# A nanobody on the helical face of an AraC-like protein

## The surface being covered

The binder covers a patch of target helices, with loops at its rim. The patch mixes basic and polar side chains with a few greasy ones, so a binder has to satisfy charge as well as bury apolar surface. The target is an AraC-like DNA-binding protein from Erythrobacteraceae, and the chain used here may be one domain of it. The binder is a nanobody, a single antibody domain with three variable loops, CDR1 to CDR3.

Every structure and every verdict on binding below is computed by modelling the interface; none is measured.

Target sequence: MPQNEIAPVHQTGSYRAWDIAGPDRIADLAWYCRVEHGRPEAHRLLPFCEPSLVIRRRFDRKGRTQDCRLLISPAMPDGGEYAPEPGEEQIAVRLAPELMEATLGLRAAEYSETDRDLPCRLQLAFNSAVSEAAKGEACNAMRALLRGVESAAASPDADRVTHATRMMRQSSGRIPVRNLAEASGVSSRHLRREFAARFGHSPRAMTRRLRLASAMLEAEQQDRPEWARVAVGHGFSDQAHMIRECRTIMGESPRELFRLRRPLAVSFNT

Starting nanobody: EVQLVESGGGVVQPGGSLRLSCVASRISFRLDFVAWYRQTPGNQRDWLATIFDGDITDYADSVKGRFTVSRDNAKNTVYLQMNSLRPEDTALYYCRDLLGDYWGQGTLVTVSS

Backbone model:
Amino acid sequence: MPQNEIAPVHQTGSYRAWDIAGPDRIADLAWYCRVEHGRPEAHRLLPFCEPSLVIRRRFDRKGRTQDCRLLISPAMPDGGEYAPEPGEEQIAVRLAPELMEATLGLRAAEYSETDRDLPCRLQLAFNSAVSEAAKGEACNAMRALLRGVESAAASPDADRVTHATRMMRQSSGRIPVRNLAEASGVSSRHLRREFAARFGHSPRAMTRRLRLASAMLEAEQQDRPEWARVAVGHGFSDQAHMIRECRTIMGESPRELFRLRRPLAVSFNT
Amino acid sequence: EVQLVESGGGVVQPGGSLRLSCVASRISFRLDFVAWYRQTPGNQRDWLATIFDGDITDYADSVKGRFTVSRDNAKNTVYLQMNSLRPEDTALYYCRDLLGDYWGQGTLVTVSS
């Protein structure tokens, strides 16, 4: 399983996330979280504009599966709190929003506000993943989830807006939106209209969030981040610019987010 | 302070082919997101083709099927293969790095009998 063979890009408590991006992949992030009964957890997420395919298993105090469902979860473009209920396990992959309709036949309205069941026409591709999750076999469930995504995806002709979105995400928001539009052969006005219709966000809104999330992920790989260098390396004019963006988008400074998102130490009295 | 350098331009007859090259002035500078443009006198630059990560490409309708953009990572070079050239393809051709917004000075292509 790729997530067992590579280090997580983020880990706090029982939450772990792995970068699984590739040039031809619809999924770019995998994550896992298991919250035990009586041990609530909450995790602060960075902004993301991508929906997710989530297997949610609920289990009783004896560890027996009570419910296991496959859901589409919406983006959290302003970040937020991720706090599965105690007795809940989540096995998930984050999907490229520009490919959802073309490859899975899913429109933004079907997943834009709340978790939804995956449409029945797609569930067959994921039966194995749900079955493995229901048995408590999380690694096998993740592998099957990724195979199901590959199996369910079509290979349609991508249009220029899809290519612009993919380029934006691949560059972590570092290409200015005007340059992106020019290099995709579309007007900035057309790109804005299509982004609103397809994703519910402007191109600038998506770029700003990609840039901030990428900067924070790099900073989190350092014990003592060099904030000015991180800011410039991720397309902010300076550290002050990144601070303002972070406060506007997430309501907190980069240092506060860094502190909130650090792995918790496990205390032992033995 | 990075400059891009185009090469491979020249004079060719209609129906001919040329391959243009784009390199960066510094070897360590990666050409991950590159677009090709052309410009005729008195007109703005026209976008032709883009290549980005994973060698994903996109083309303007006017050149699709005739032009191919490609990359050789070992040589850190981006190419524009131009086939079935027409007199209206006569222009100054530019490559552009999209991350740093760097341009080359251009290479002239003339298609004439």
């Amino acid at each position: 399983m790729p997530q067992n063979e590579i280090a997580p890009v983020h880990q706090t408590g029982s939450y772990r996330a792995w970068d699984i991006a590739g040039p031809d992949r619809i999924a770019d992030l995998a994550w896992y979280c298991r919250v035990e009964h009586g041990r609530p957890e909450a995790h602060r997420l960075l902004p993301f504009c991508e929906p997710s395919l989530v297997i949610r298993r609920r289990f009783d105090r004896k560890g027996r599966t009570q419910d296991c469902r496959l859901l589409i979860s919406p983006a959290m473009p302003d970040g937020g709190e991720y706090a599965p209920e105690p007795g809940e396990e989540q096995i998930a992959v984050r999907l490229a929003p520009e490919l959802m309709e073309a490859t899975l036949g899913l429109r933004a309205a079907e997943y834009s506000e709340t978790d939804r069941d995956l449409p029945c026409r797609l569930q067959l591709a994921f039966n194995s993943a749900v079955s493995e999750a229901a048995k408590g076999e999380a690694c096998n469930a993740m592998r099957a989830l990724l195979r199901g995504v590959e199996s369910a995806a079509a290979s349609p002709d991508a249009d220029r807006v899809t290519h612009a979105t993919r380029m934006m995400r691949q560059s972590s928001g570092r290409i200015p939106v005007r340059n992106l539009a020019e290099a995709s052969g579309v007007s900035s006005r057309h790109l804005r209209r299509e982004f609103a219709a397809r994703f519910g966000h402007s191109p600038r809104a998506m770029t700003r969030r990609l840039r901030l999330a990428s900067a924070m992920l790099e900073a989190e790989q350092q014990d003592r981040p060099e904030w000015a260098r991180v800011a410039v390396g991720h397309g902010f004019s300076d550290q002050a610019h990144m601070i303002r963006e972070c406060r506007t988008i997430m309501g907190e400074s980069p240092r506060e987010l860094f502190r909130l998102r650090r792995p918790l130490a496990v205390s032992f009295n033995t | 302070e990075v400059q891009l350098v185009e090469s491979g331009g020249g004079v060719v007859q209609p129906g001919g082919s040329l391959r243009l090259s784009c390199v960066a002035s510094r070897i360590s500078f990666r050409l991950d997101f590159v677009a090709w443009y052309r410009q005729t006198p008195g007109n703005q630059r026209d976008w032709l083709a883009t290549i980005f990560d994973g060698d994903i490409t996109d083309y303007a309708d006017s050149v699709k099927g005739r032009f191919t953009v490609s990359r050789d990572n070992a040589k850190n070079t981006v190419y524009l293969q131009m086939n079935s050239l027409r007199p209206e393809d006569t222009a100054l051709y530019y490559c552009r790095d999209l991350l740093g917004d760097y341009w080359g000075q251009g290479t002239l292509v003339t298609v004439s009998s």

Numbering is sequential along each chain. In the starting model, binder F33 (CDR1) packs against target M167, Q170, S171 and I175. Binder T50 and F52 (CDR2) cover M167, and D58 hydrogen-bonds to H163. In CDR3, binder R96 pairs with target E182 and N179, while L98 and L99 rest on I175. The framework adds W47, beside target A183, and D61, in a salt bridge with R160.

## The CDR1 floor and the loop tips

Step 1 combines I56→R in CDR2 with L99→W in CDR3, and the pair is predicted to be a large loss for binding. Binder I56 only grazes the target near H163 and R166; R56 hydrogen-bonds to the backbone of Q170. L99 packs on target R174 and I175, whereas W99 moves to P176 and N179. The whole pose shifts, and F33 leaves M167. Adding positive charge near R166 may contribute, but the two mutations cannot be separated. The starting design remains the running best.

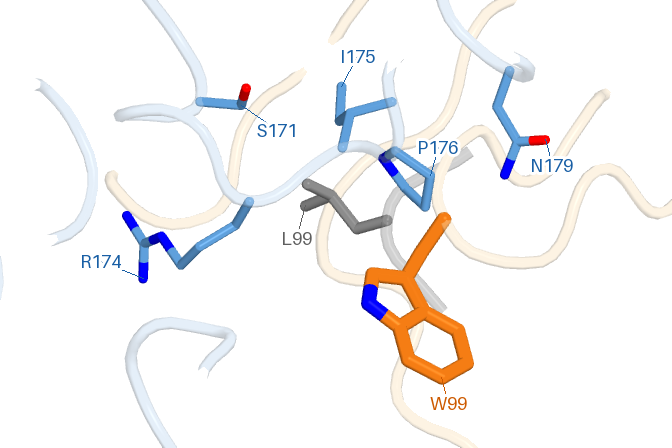
Close-up of L99→W with target S171, R174, I175, P176 and N179; the old side chain is gray, the new one orange and the target blue. Dashes in these pictures mark polar contacts in a single prediction; a bond that most other predictions lack is treated as absent in the text.

Step 2 is A35→I, in CDR1. This variant should bind the target far less tightly than the running best, by the model's estimate. Binder A35 lies close to target A183, and I35 makes only light contact with A183 and M167. Around it the pose shifts: F33 loses M167 and Q170, and W47 loses its hydrogen bond to the backbone of A183. New salt bridges from binder D53 and D58 do not make up for this. The likely reason is size, a bulkier side chain where there is little room. The mutation is dropped.

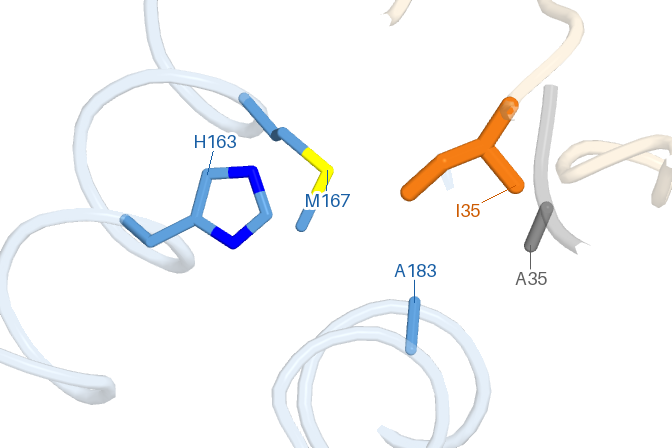
Close-up of A35→I with target H163, M167 and A183.

Step 3: if we introduce S28→N in CDR1 and G100→Y in CDR3, what we will see is tighter binding, according to the prediction. Neither S28 nor N28 has a steady target contact. G100 has none either, while Y100 reaches target R174, though only lightly. An aromatic side chain offers more surface than glycine's hydrogen, but these contacts are too thin to explain the gain or to divide it between the two. Both mutations are carried forward.

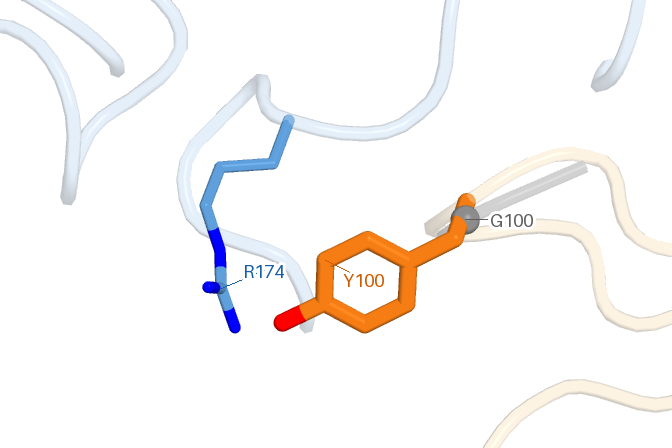
Close-up of G100→Y with target R174.

## CDR2 over H163 and M167

Step 4, D58→F in CDR2, has a positive predicted binding outlook. Binder D58 hydrogen-bonds to target H163 and packs on it. F58 gives up that bond but packs on H163, M167 and S184 together, while neighboring Y59 loses a backbone hydrogen bond to R160. The inference is that a broad apolar ring suits this spot, with M167 in reach, better than a small charged group. F58 joins the running best.

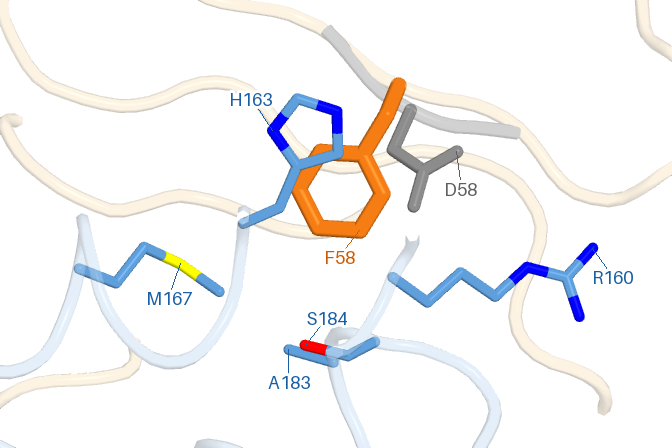
Close-up of D58→F with target R160, H163, M167, A183 and S184.

Step 5 joins F52→Y and D53→L, adjacent in CDR2, and is predicted to be a gain for binding. Binder F52 packs on target R166, M167 and Q170; Y52 keeps all three and adds packing and a hydrogen bond to H163. L53 keeps the backbone hydrogen bond to Q170 and now packs on that residue too. Tyrosine's hydroxyl plausibly adds a polar contact without costing the ring, but the gain belongs to the pair. Both enter the running best.

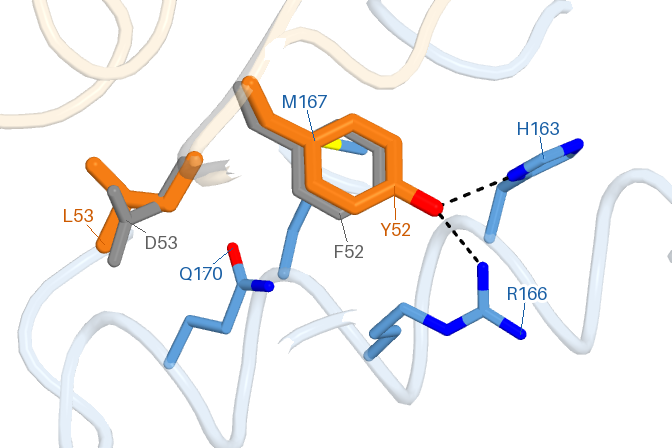
Close-up of F52→Y and D53→L with target H163, R166, M167 and Q170.

## CDR3 and its neighbors

Step 6 is Y100→E in CDR3, and the variant should bind the target about as well as the running best, by prediction. Binder Y100 now hydrogen-bonds to target R174; E100 forms a salt bridge with the same residue. One favorable partner for a positive charge seems to replace another. The running best keeps Y100.

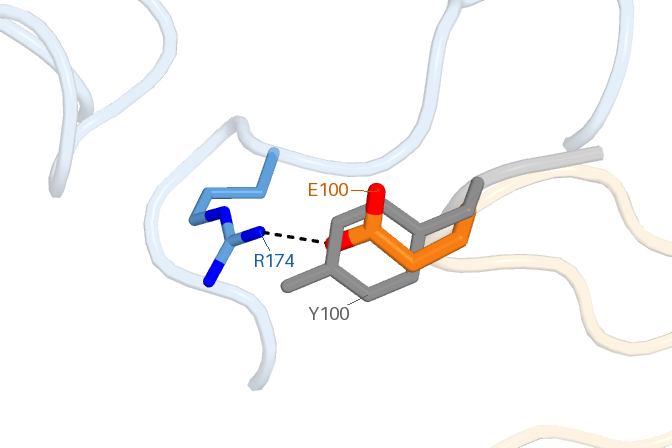
Close-up of Y100→E with target R174.

Step 7: if we introduce A35→L in CDR1 together with D101→H in CDR3, what we will see is much looser binding, as modelled. L35 still packs on target A183, as A35 does, and H101 gains a hydrogen bond to N179. Elsewhere, binder Y37 loses its hydrogen bond to the backbone of E182, and R96 no longer packs on N179. Extra bulk at 35 is a reasonable suspect, though H101 shares the result. Neither mutation is kept.

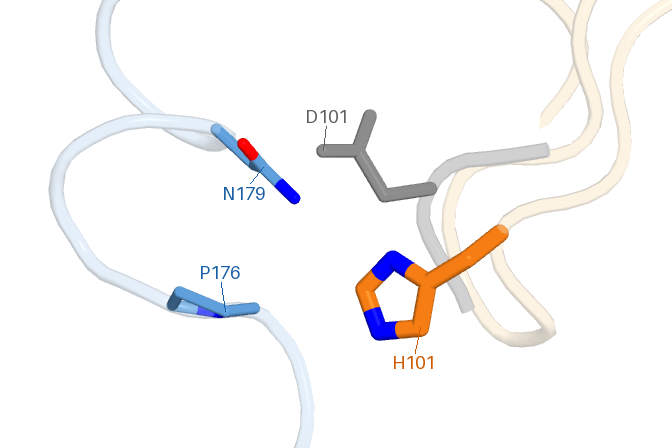
Close-up of D101→H with target P176 and N179.

## CDR2 revisited

Step 8 pairs Y52→K with T57→L, both in CDR2; their predicted binding outlook is strongly negative. Binder Y52 bonds to target H163 and packs on H163, R166, M167 and Q170, but K52 keeps only Q170. Position 57 grazes H163 before and after. L53 also loses its backbone hydrogen bond to Q170. Lysine brings positive charge toward R166 and lacks an aromatic ring, which probably hurts, although T57→L is not tested alone. The running best stands.

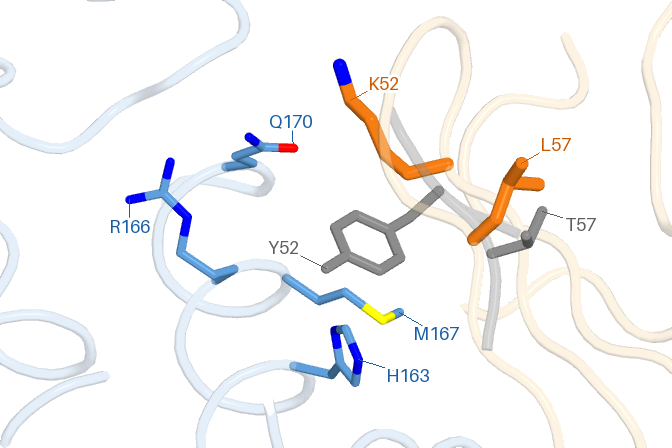
Close-up of Y52→K and T57→L with target H163, R166, M167 and Q170.

Step 9, Y59→R at the far end of CDR2, is predicted to be binding-neutral. Both the old and the new side chain only brush target R160. With so little contact to begin with, a large change in chemistry has little to act on. Y59 stays.

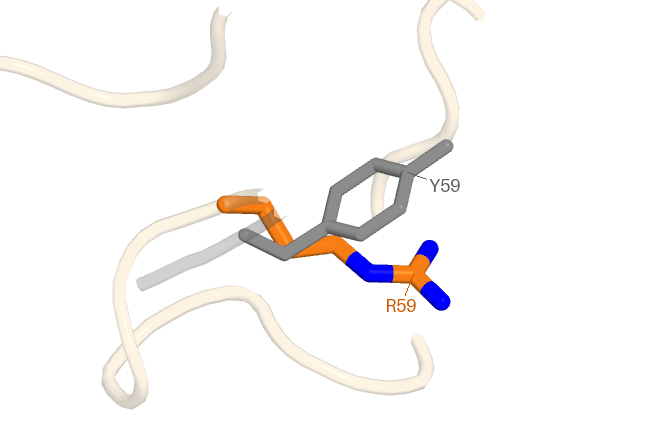
Close-up of Y59→R, where no target residue is close enough to be drawn.

Step 10 combines T50→D and F58→L in CDR2. The variant should bind the target far less tightly than the running best, the model suggests. Binder T50 packs on target M167 and hydrogen-bonds to the backbone of A183; D50 keeps only faint contacts there. L58 still packs on H163 but trades M167 and S184 for R160. A negative charge beside apolar M167 is a plausible cause, with F58→L a possible contributor. Both are set aside.

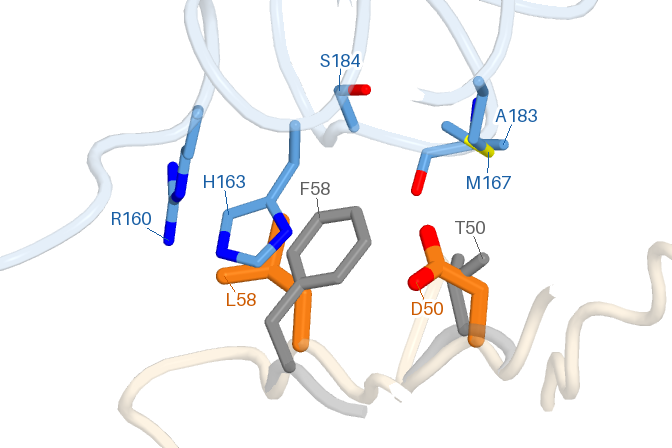
Close-up of F58→L and T50→D with target R160, H163, M167, A183 and S184.

Step 11: if we introduce T50→E and Y52→L, again in CDR2, what we will see is much looser binding, by prediction. The model cannot place this variant reliably, so its new contacts cannot be read. At stake are T50's contacts with target M167 and A183 and Y52's hydrogen bond to H163. Glutamate's charge and leucine's missing hydroxyl could each matter. The running best is unchanged.

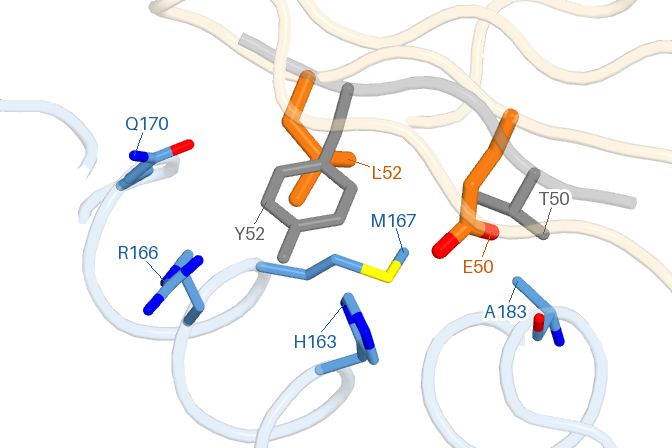
Close-up of Y52→L and T50→E with target H163, R166, M167, Q170 and A183.

Step 12 joins T50→D in CDR2 to Y100→V in CDR3, and the predicted binding outlook is strongly negative. Once more the modelled placement is too uncertain to yield contacts. T50 would give up its place by target M167 and A183, and valine cannot replace Y100's hydrogen bond to R174. The acidic charge at 50 may again be to blame, but the pair does not prove it. Neither mutation is retained.

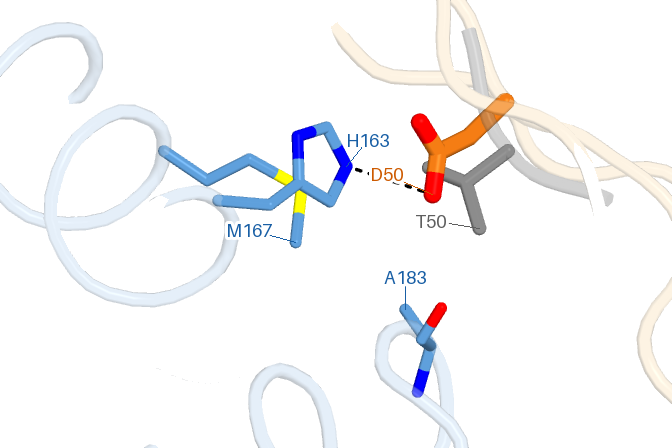
Close-up of T50→D with target H163, M167 and A183.

## From the CDR3 base back to CDR2

Step 13, L98→P in CDR3, is predicted to be binding-neutral. Binder L98 packs on target I175 and A183; P98 leaves I175, packs on N179 and A183, and keeps the backbone hydrogen bond to N179. Nearby, W47 gains packing on R160 as D61 loses its salt bridge with it. Proline is also apolar, which may be why the swap is tolerated. L98 stays.

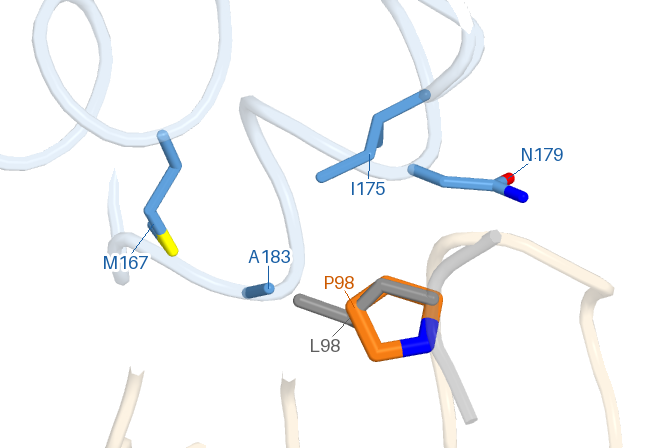
Close-up of L98→P with target M167, I175, N179 and A183.

Step 14 pairs F58→L in CDR2 with D101→S in CDR3, and the variant should bind the target about as well as the running best, by prediction. L58 keeps packing on target H163 and S184 but loses M167. S101 gains a hydrogen bond to N179, while Y37's bond to the backbone of E182 disappears. Leucine preserves the apolar character at 58, and gains and losses may roughly cancel. The running best is kept.

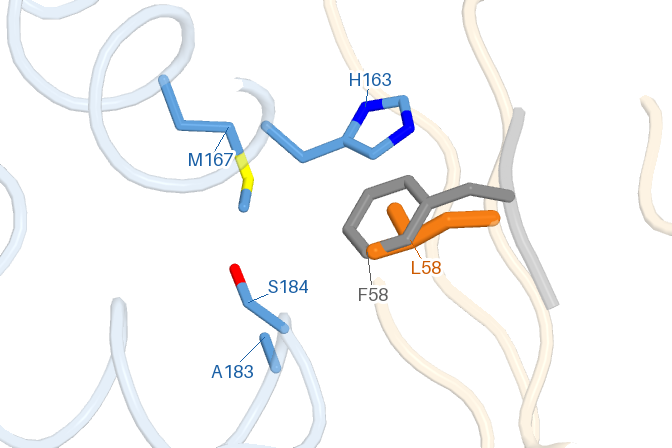
Close-up of F58→L with target H163, M167, A183 and S184.

Step 15: if we introduce Y52→L and F58→D, both in CDR2, what we will see is looser binding, the model predicts. L52 still packs on target R166 and M167 but loses H163 and Q170. D58 packs on H163 alone, though Y59 regains its backbone hydrogen bond to R160. Losing aromatic surface at both positions is the likely cost, shared between them. Neither is adopted.

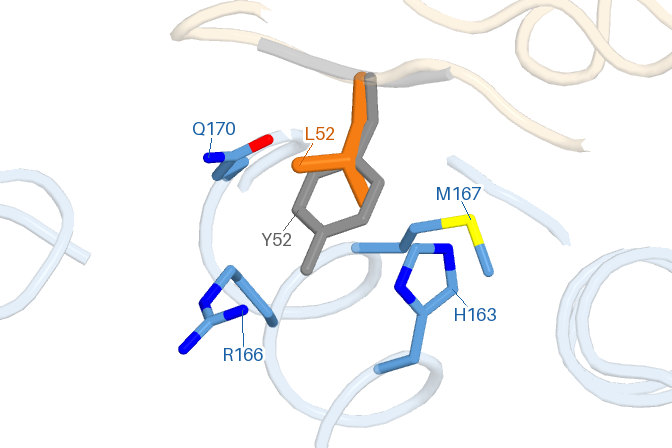
Close-up of Y52→L with target H163, R166, M167 and Q170.

## The finished complex

The best design is the one reached at step 5, carrying S28→N, F52→Y, D53→L, D58→F and G100→Y. It is predicted to bind much more tightly than the starting design.

Final nanobody: EVQLVESGGGVVQPGGSLRLSCVASRINFRLDFVAWYRQTPGNQRDWLATIYLGDITFYADSVKGRFTVSRDNAKNTVYLQMNSLRPEDTALYYCRDLLYDYWGQGTLVTVSS

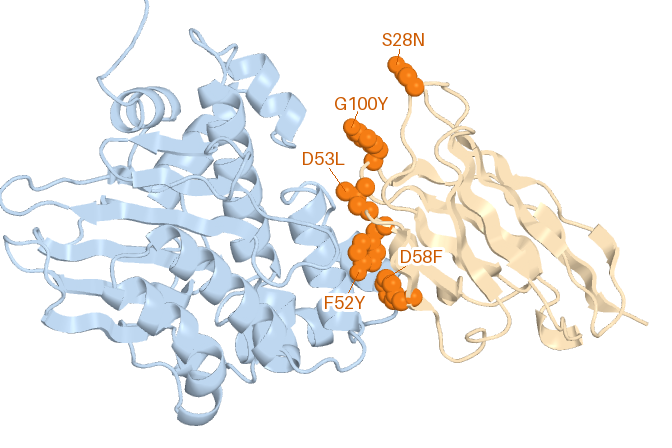
The whole final complex, target pale blue and binder pale orange, with the side chains that differ from the start as orange spheres.

## What this target wants from a binder

The predictions favor an aromatic, mostly apolar CDR2 over target H163 and M167. At binder position 58, phenylalanine beats aspartate on its own; leucine looks tolerable, though it is seen only in pairs. At 52, tyrosine offers both a ring and a hydrogen bond to H163, and lysine and leucine appear only in losing pairs. Leucine at 53 arrives with Y52, so its own share is unknown.

Position 50 wants a small, uncharged side chain such as threonine. All three variants with an acid there fare far worse, each alongside another mutation. Position 35 favors alanine: isoleucine alone is a large loss, and leucine fails in a pair.

In CDR3, position 100 can face target R174 with either tyrosine or glutamate, and 98 accepts leucine or proline. R96, never varied, supplies a positive charge for target E182.

What to avoid, then, is acid at 50, bulk at 35 and, more tentatively, added positive charge near R166, since R56 and K52 both sit in losing pairs. At the rim, where Y59 barely meets R160, the choice seems to matter little.